The target was a translation initiation factor IF-2 domain-containing protein from Candidatus Woesebacteria, possibly just one domain of it.

Target sequence: MGKLKEGEIAVFLKAESLGSLEALLGSLPAGIIVVGAGAGDVSQSDVLNAKSLNARIFAFEVAVSANVAKLAESEGLHIEKFEVIYKLLERLGELLKKGQIEILGKAEILVTFPFNNKKVAGCKALEGKISKNDLIIVKRGEKEIGMARAVSMKRQKNELTEAKAGEEFGVIFEPQLDFEIGDVLVSVRK

Its site was a patch of strands, largely hydrophobic in the middle, with charged residues around the rim. The binder was a helical minibinder of 65 residues.

Starting sequence: DEEARRAERRIEAVFRRNPELARRIERFGGPVIARLVRGWYPDAGEDELESILRFIVRALERKEQ

In silico complex, binder last:
């Protein structure tokens, strides 16, 4: 089982027939990762499998018995039933939109140094662009160190509005983060 | 642009006066570091620049360990 990328949604699909299942699989929007699928009513084993895969169950034209629904509730598992394929697809779109973060650019911290009781991150932009007042996620490997605004950026002595891939720049964050050399800045839009 | 050249010359003078500092910083991308420091300290004198560059090199050396 592959690791989900940011914004991706894991789903377990149940449909009335293999034909209905094929139609559903062919219609899924990008970002939906099918971790399991089958024909027929939702079973207790489906609930346990979906739980172990951290997936929501989407049930198209199939039943969910009271016993199965009770099991899902006790496991904290989401089961959503649909009789119209358009409504199921609309719901998937809503979930993708809520979870989507747009990455605008990335940079690596090469050096840190003090300035006016603040800590400057001396960076090189890696991809996209980093702009003044962007929301920045600071990452150390897979770990998120924190989130802050890029409130001051400079290249040479001049204040910058943006830094593009390949460009060097210094940045000050608000709030001040506990960043280190080697950390990666990820500029995002929510 | 004359300010930028003066700042560059001051950093060069710091490195000429301190060849060991120049050697230590080179393996961490000395020219990039110098440009970044110039951008935030355009009017700093040589003594202040030396202090900042030594702080940076010590921090980089600690991280490398």
């Amino acid at each position: 089982m592959g690791k989900l990328k940011e914004g991706e949604i894991a789903v377990f699909l149940k449909a009335e027939s293999l034909g209905s299942l094929e139609a559903l699989l062919g219609s899924l929007p990008a970002g939906i990762i099918v971790v399991g699928a089958g024909a027929g009513d939702v079973s207790q084993s489906d609930v346990l499998n979906a739980k172990s895969l951290n997936a929501r169950i989407f049930a198209f034209e199939v039943a969910v018995s009271a016993n199965v629904a009770k099991l899902a509730e006790s496991e904290g598992l989401h089961i959503e039933k649909f009789e119209v394929i358009y409504k199921l697809l609309e719901r998937l779109g809503e979930l993708l939109k809520k979870g989507q973060i747009e990455i605008l650019g990335k940079a690596e911290i090469l050096v840190t140094f003090p300035f006016n009781n603040k800590k400057v991150a001396g960076c090189k932009a890696l991809e996209g662009k980093i702009s003044k007042n962007d929301l920045i996620i600071v990452k150390r490997g897979e770990k998120e160190i924190g989130m802050a605004r890029a409130v001051s950026m400079k290249r040479q002595k001049n204040e910058l509005t943006e830094a593009k891939a390949g460009e060097e720049f210094g940045v000050i964050f608000e709030p001040q983060l506990d960043f280190e050399i080697g950390d990666v800045l990820v500029s995002v839009r929510k | 642009d004359e300010e930028a050249r003066r700042a560059e010359r001051r950093i060069e003078a710091v490195f000429r006066r301190n060849p060991e500092l120049a050697r230590r910083i080179e393996r961490f991308g000395g020219p990039v570091i110098a440009r970044l420091v110039r951008g935030w300290y355009p009017d700093a004198g040589e003594d202040e620049l030396e202090s900042i560059l030594r702080f940076i090199v010590r921090a980089l050396e600690r991280k490398e360990q």

All structures and binding effects were computed, and none was tested experimentally. Each trial modified the best design so far, called the reference.

Trial 1 made V32L and W40F in the binder's third helix. V32 had touched target E168, while W40 had lain among target F113, F115, V120, S152, K154, G170 and I172. With these changes, the binder was predicted to grip more loosely than the reference. No reliable pose emerged, so neither change could be singled out.

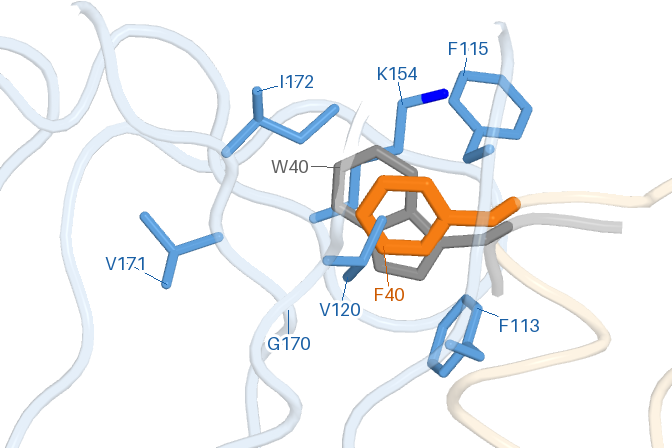
W40F, with the old side chain gray, the new one orange and target residues, including F113, F115 and I172, blue. Here and below, any dashes link polar atoms that lie close in one sampled model; only those that persist from model to model count as bonds in the text.

Trial 2 combined V32K, R35D, L36I and K63E. Binder V32 had touched target E168, and L36 had touched target G122, E168 and F169. R35 and K63 had formed salt bridges with target E168 and E180, respectively. In the model, these changes made the binder far less sticky. Its placement was uncertain, but putting acids opposite acidic target residues plausibly turned attraction into repulsion.

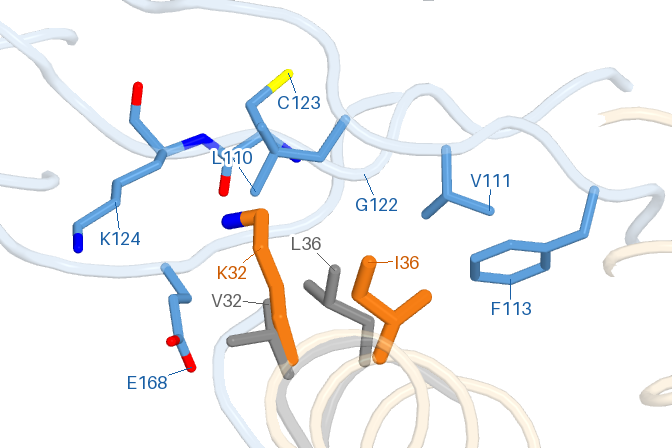
L36I and V32K, laid onto the earlier design's pose, near target V111, F113, G122 and E168.

Trial 3 introduced E8A, N18H, L36F and G39A. E8 and N18 had lacked lasting contacts, L36 had rested against target G122, E168 and F169, and G39 had grazed target K154, Q156 and K157. Predicted binding improved, and this variant became the reference. F36 kept leucine's partners and added target V111, F113 and C123, while A39 met target Q156. Binder V32 lost target E168, and I56 lost target V111. The aromatic ring probably filled the hydrophobic patch better, although its contribution was not isolated.

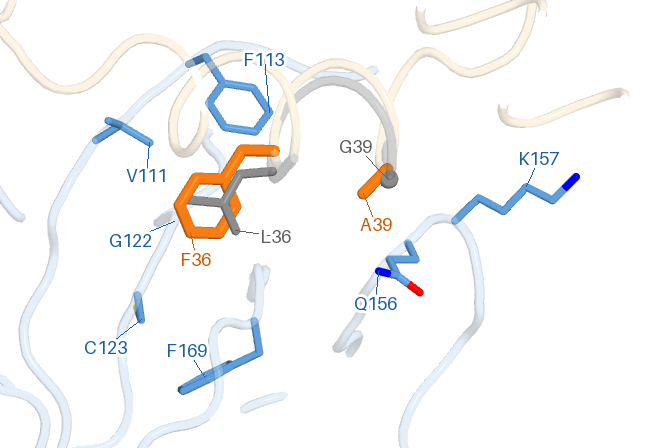
L36F and G39A with target V111, F113, C123, Q156 and F169.

Trial 4 paired V32S with D47E. V32 had only brushed target L110 and E168, and D47, in the fourth helix, had no regular partner on the target. The binder was now expected to grip far more tightly, and both changes were carried forward. S32 hydrogen-bonded to target E168, whereas E47 made no lasting contact. Binder I56 and L60 also gained contact with target V111, and W40 with target S152. A small hydroxyl group likely suited the acidic rim better than a hydrophobic side chain.

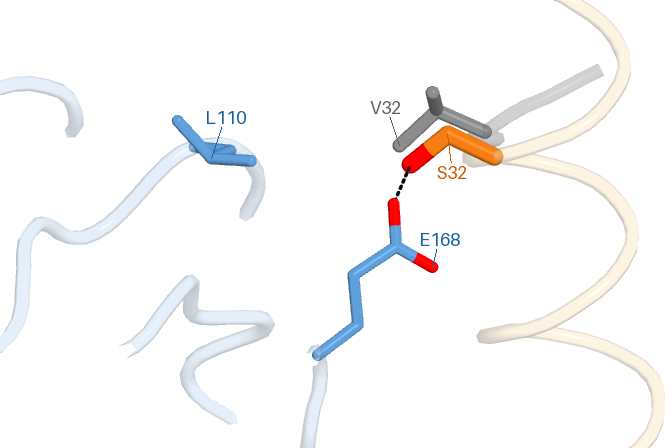
V32S beside target L110 and E168.

Trial 5 made F55M and I56V in the fourth helix. F55 had touched target F113 and P114, and I56 target V111 and F113. The pair left the modeled binder less sticky. M55 retained only P114, V56 kept both partners, and binder F36 gained target L110. The shorter valine may have packed less snugly, but the contacts did not settle the cause.

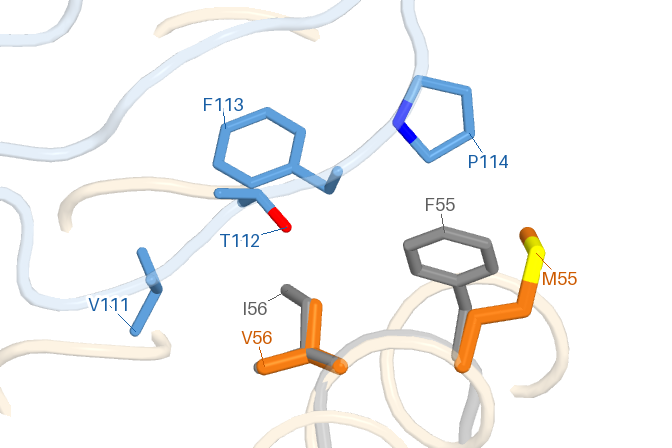
I56V and F55M with target V111, F113 and P114.

Trial 6 combined R35H and F36L. R35 had paired with target E168, and F36 had covered the patch around target V111, F113 and F169. Computed binding deteriorated sharply. H35 gave up the salt bridge and hydrogen-bonded to the backbone of target R155, while L36 lost target V111, C123 and E168. Both the missing charge pair and the thinner packing could have contributed.

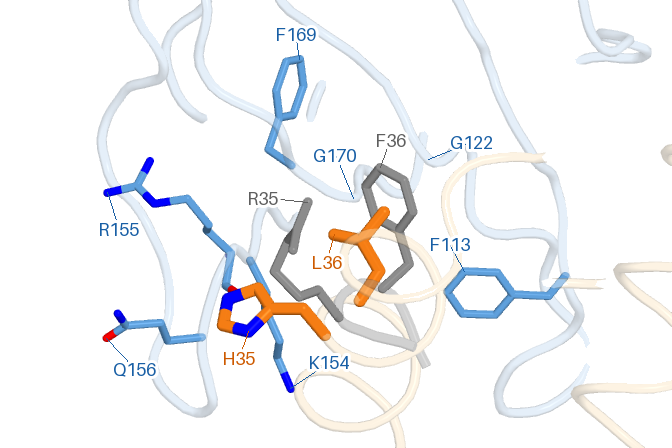
F36L and R35H with target F113, G122, R155 and F169.

Trial 7 introduced D1N, F36G, F55Y and L60A. Binder D1 had formed a salt bridge with target K157, and F36 had occupied the central patch. F55 had touched target F113 and P114, and L60 target V111 and I181. The predicted grip was far looser than the reference's. The binder could not be placed reliably, perhaps because glycine and alanine removed so much hydrophobic surface.

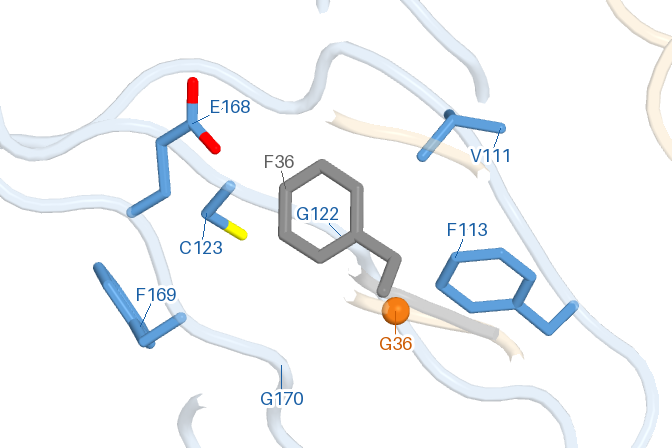
F36G with target V111, F113, C123 and F169.

Trial 8 made A4Q, R38F, Y41W and F55R. A4 and R38 had lacked lasting contacts. Y41, in a binder loop, had touched target F113 and F115 and hydrogen-bonded to the backbone of target P114, while F55 had leaned on F113 and P114. The changes rendered the binder much less sticky in the model. The pose shifted, with Q4 hydrogen-bonding to target Q156 and F38 reaching target K157. W41 kept the packing without the hydrogen bond, R55 found no steady partner, S32 lost its bond to target E168, and binder K63 approached the like-charged target K119. These costs apparently outweighed the new contacts.

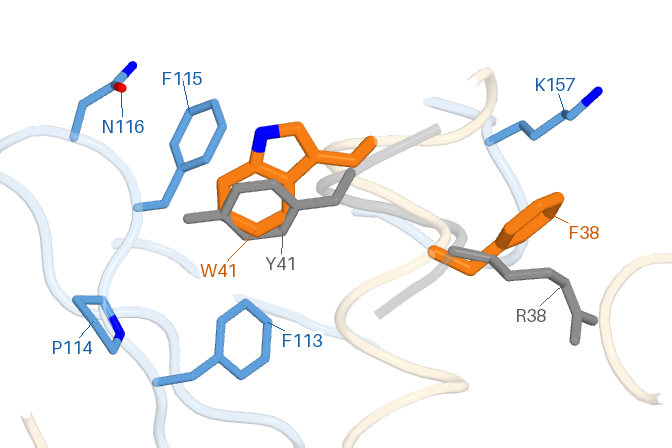
Y41W and R38F with target F113, P114, F115 and K157.

Trial 9 paired W40F with F55M. W40 had sat in the pocket around target F115, V120 and I172, and F55 against target F113 and P114. Binding was predicted to deteriorate greatly. F40 kept most neighbors but lost target S152, and M55 lost F113. Phenylalanine probably filled the pocket less fully than tryptophan's larger ring system.

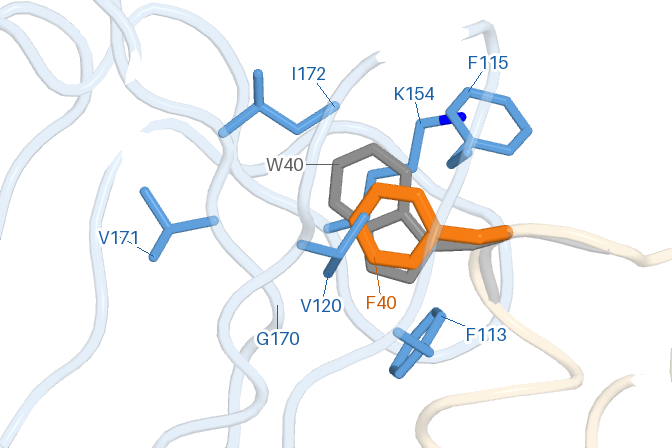
W40F among target F113, F115, V120 and I172.

Trial 10 combined P31E and F55I. P31, in the third helix, had made no lasting contact, while F55 had touched target F113 and P114. With both changes, the binder was expected to hold more tightly, and it became the reference. E31 had no regular partner either, and I55 touched only P114, so these contacts did not explain the gain. They did suggest that position 55 could do without an aromatic ring or contact with F113.

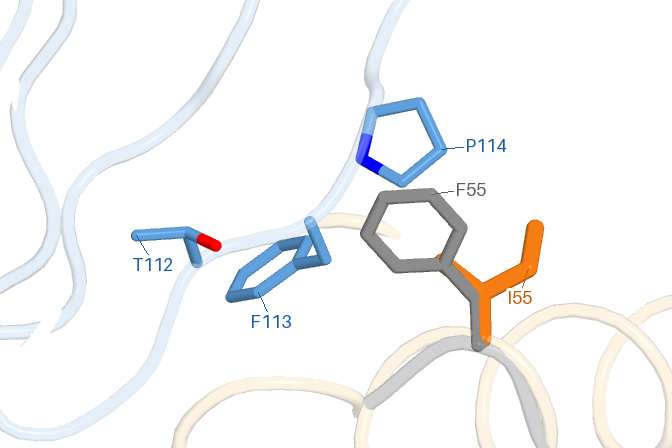
F55I beside target T112, F113 and P114.

Trial 11 made V14E and W40F. V14, in the first helix, had no persistent target contact, and W40 had filled its pocket. The modeled binder became far less sticky. F40 again missed target S152. Binder E3 lost its salt bridge to target K157 and L60 lost target V111, although other binder residues gained packing against target L110 and V111. The smaller ring was a likely cause, but a new charge at position 14 might also have disturbed the binder's fold.

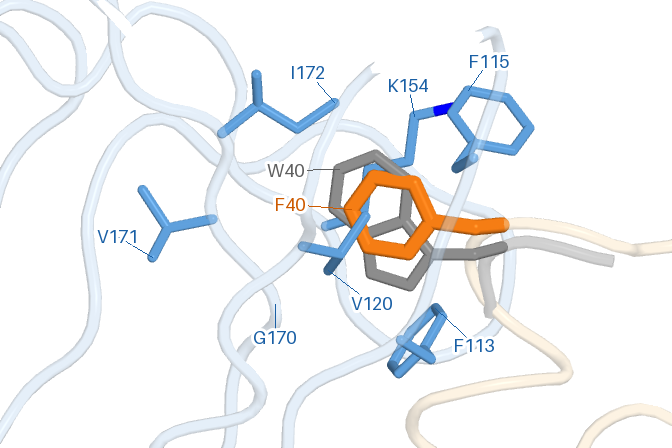
W40F with target F115, V120, K154 and G170.

Trial 12 paired W40F with A59I. W40 had spanned its pocket from target F113 to S152, while A59 had only grazed target T112 and I181. Predicted binding fell steeply. I59 remained at the fringe, F40 lacked the S152 contact, and binder L60 lost target V111. W40F had now fared poorly with every companion change, which pointed to a need for tryptophan.

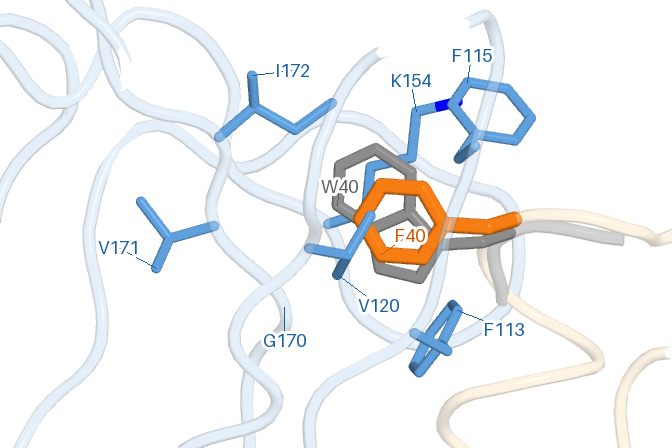
W40F with target F113, K154, V171 and I172.

Trial 13 introduced R35Y, R38Y, A39E and W40V along the third helix. R35 had paired with target E168, R38 had lacked a steady partner, A39 had touched target Q156, and W40 had occupied the pocket. The computed grip was much looser. No dependable pose was found, though removing both the arginine's charge and the large ring offered a plausible explanation.

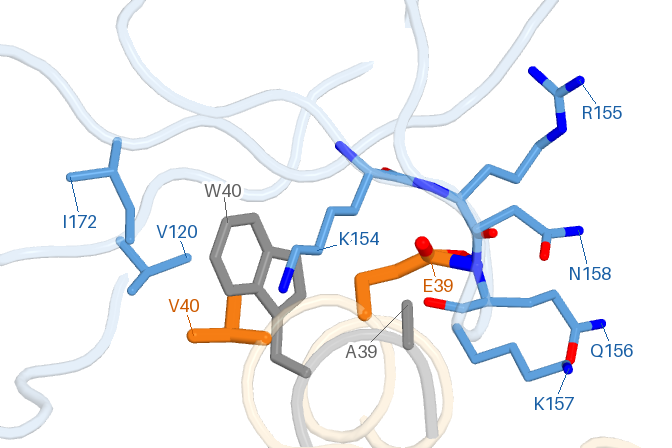
W40V and A39E with target V120, K154, Q156 and I172.

Trial 14 combined F36I, R38V, A59M and L60M. F36 had covered the central patch and L60 had touched target V111 and I181, whereas R38 and A59 had little or no contact. These changes were predicted to make the binder far less sticky. Its position was again unresolved. Branched isoleucine may have been a poor substitute for the flat ring at position 36, but the other changes could have shared the blame.

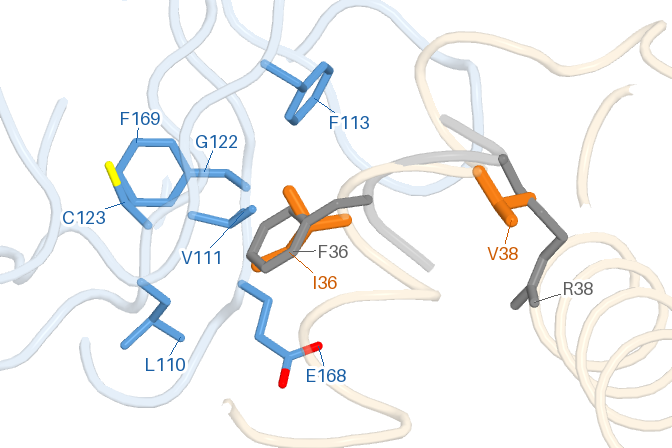
F36I and R38V with target V111, F113, C123 and F169.

Trial 15 made I56V and L60G. I56 had touched target V111 and F113, and L60 target V111 and I181. Modeled binding deteriorated severely. V56 kept only F113, and G60 scarcely reached I181, although binder D1 gained a salt bridge to target K157 and I33 met V111. Lost hydrophobic packing was the likely cost, and glycine may also have weakened the fourth helix.

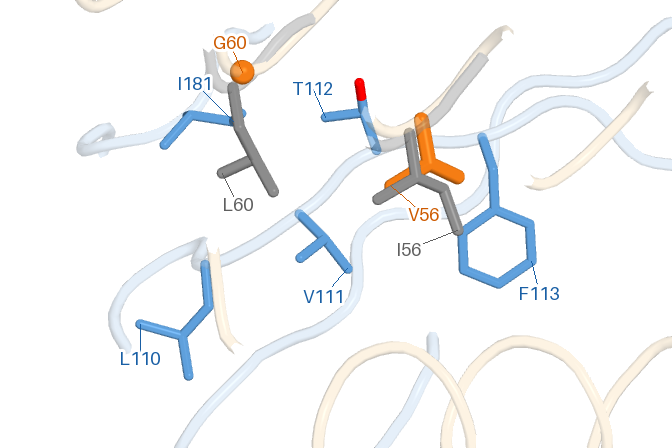
I56V and L60G with target V111, F113 and I181.

The best design overall came from trial 10 and was predicted to bind far better than the start. It carried E8A, N18H, P31E, V32S, L36F, G39A, D47E and F55I.

Final sequence: DEEARRAARRIEAVFRRHPELARRIERFGGESIARFVRAWYPDAGEEELESILRIIVRALERKEQ

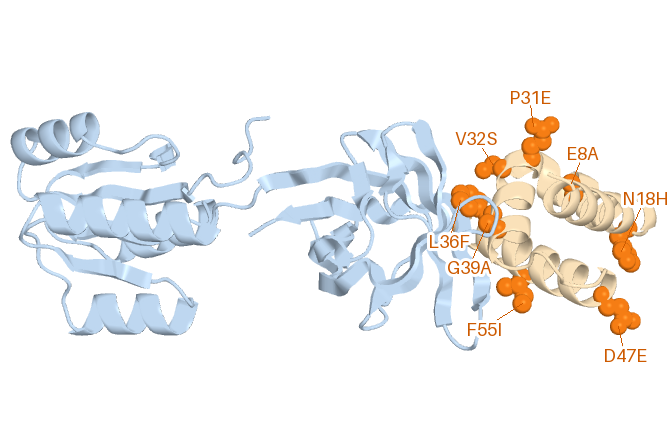
The whole final complex, with the target pale blue, the binder pale orange and side chains that differ from the start as orange spheres.

The predictions favored a binder with an aromatic center: F36 on the patch around target V111, F113 and F169, W40 in the neighboring pocket, and Y41 bonded to the backbone of target P114. Aliphatic I55, I56 and L60 extended the packing across target P114, V111 and I181. At the rim, the favored design offered complementary polar groups, with binder S32 and R35 facing target E168, K63 facing target E180, and E3 facing target K157. Because changes always came in groups, these preferences remained inferences. The predictions argued against shrinking positions 36, 40, 56 or 60, giving up the tyrosine hydrogen bond, and removing or reversing the positive charges opposite the target's acids.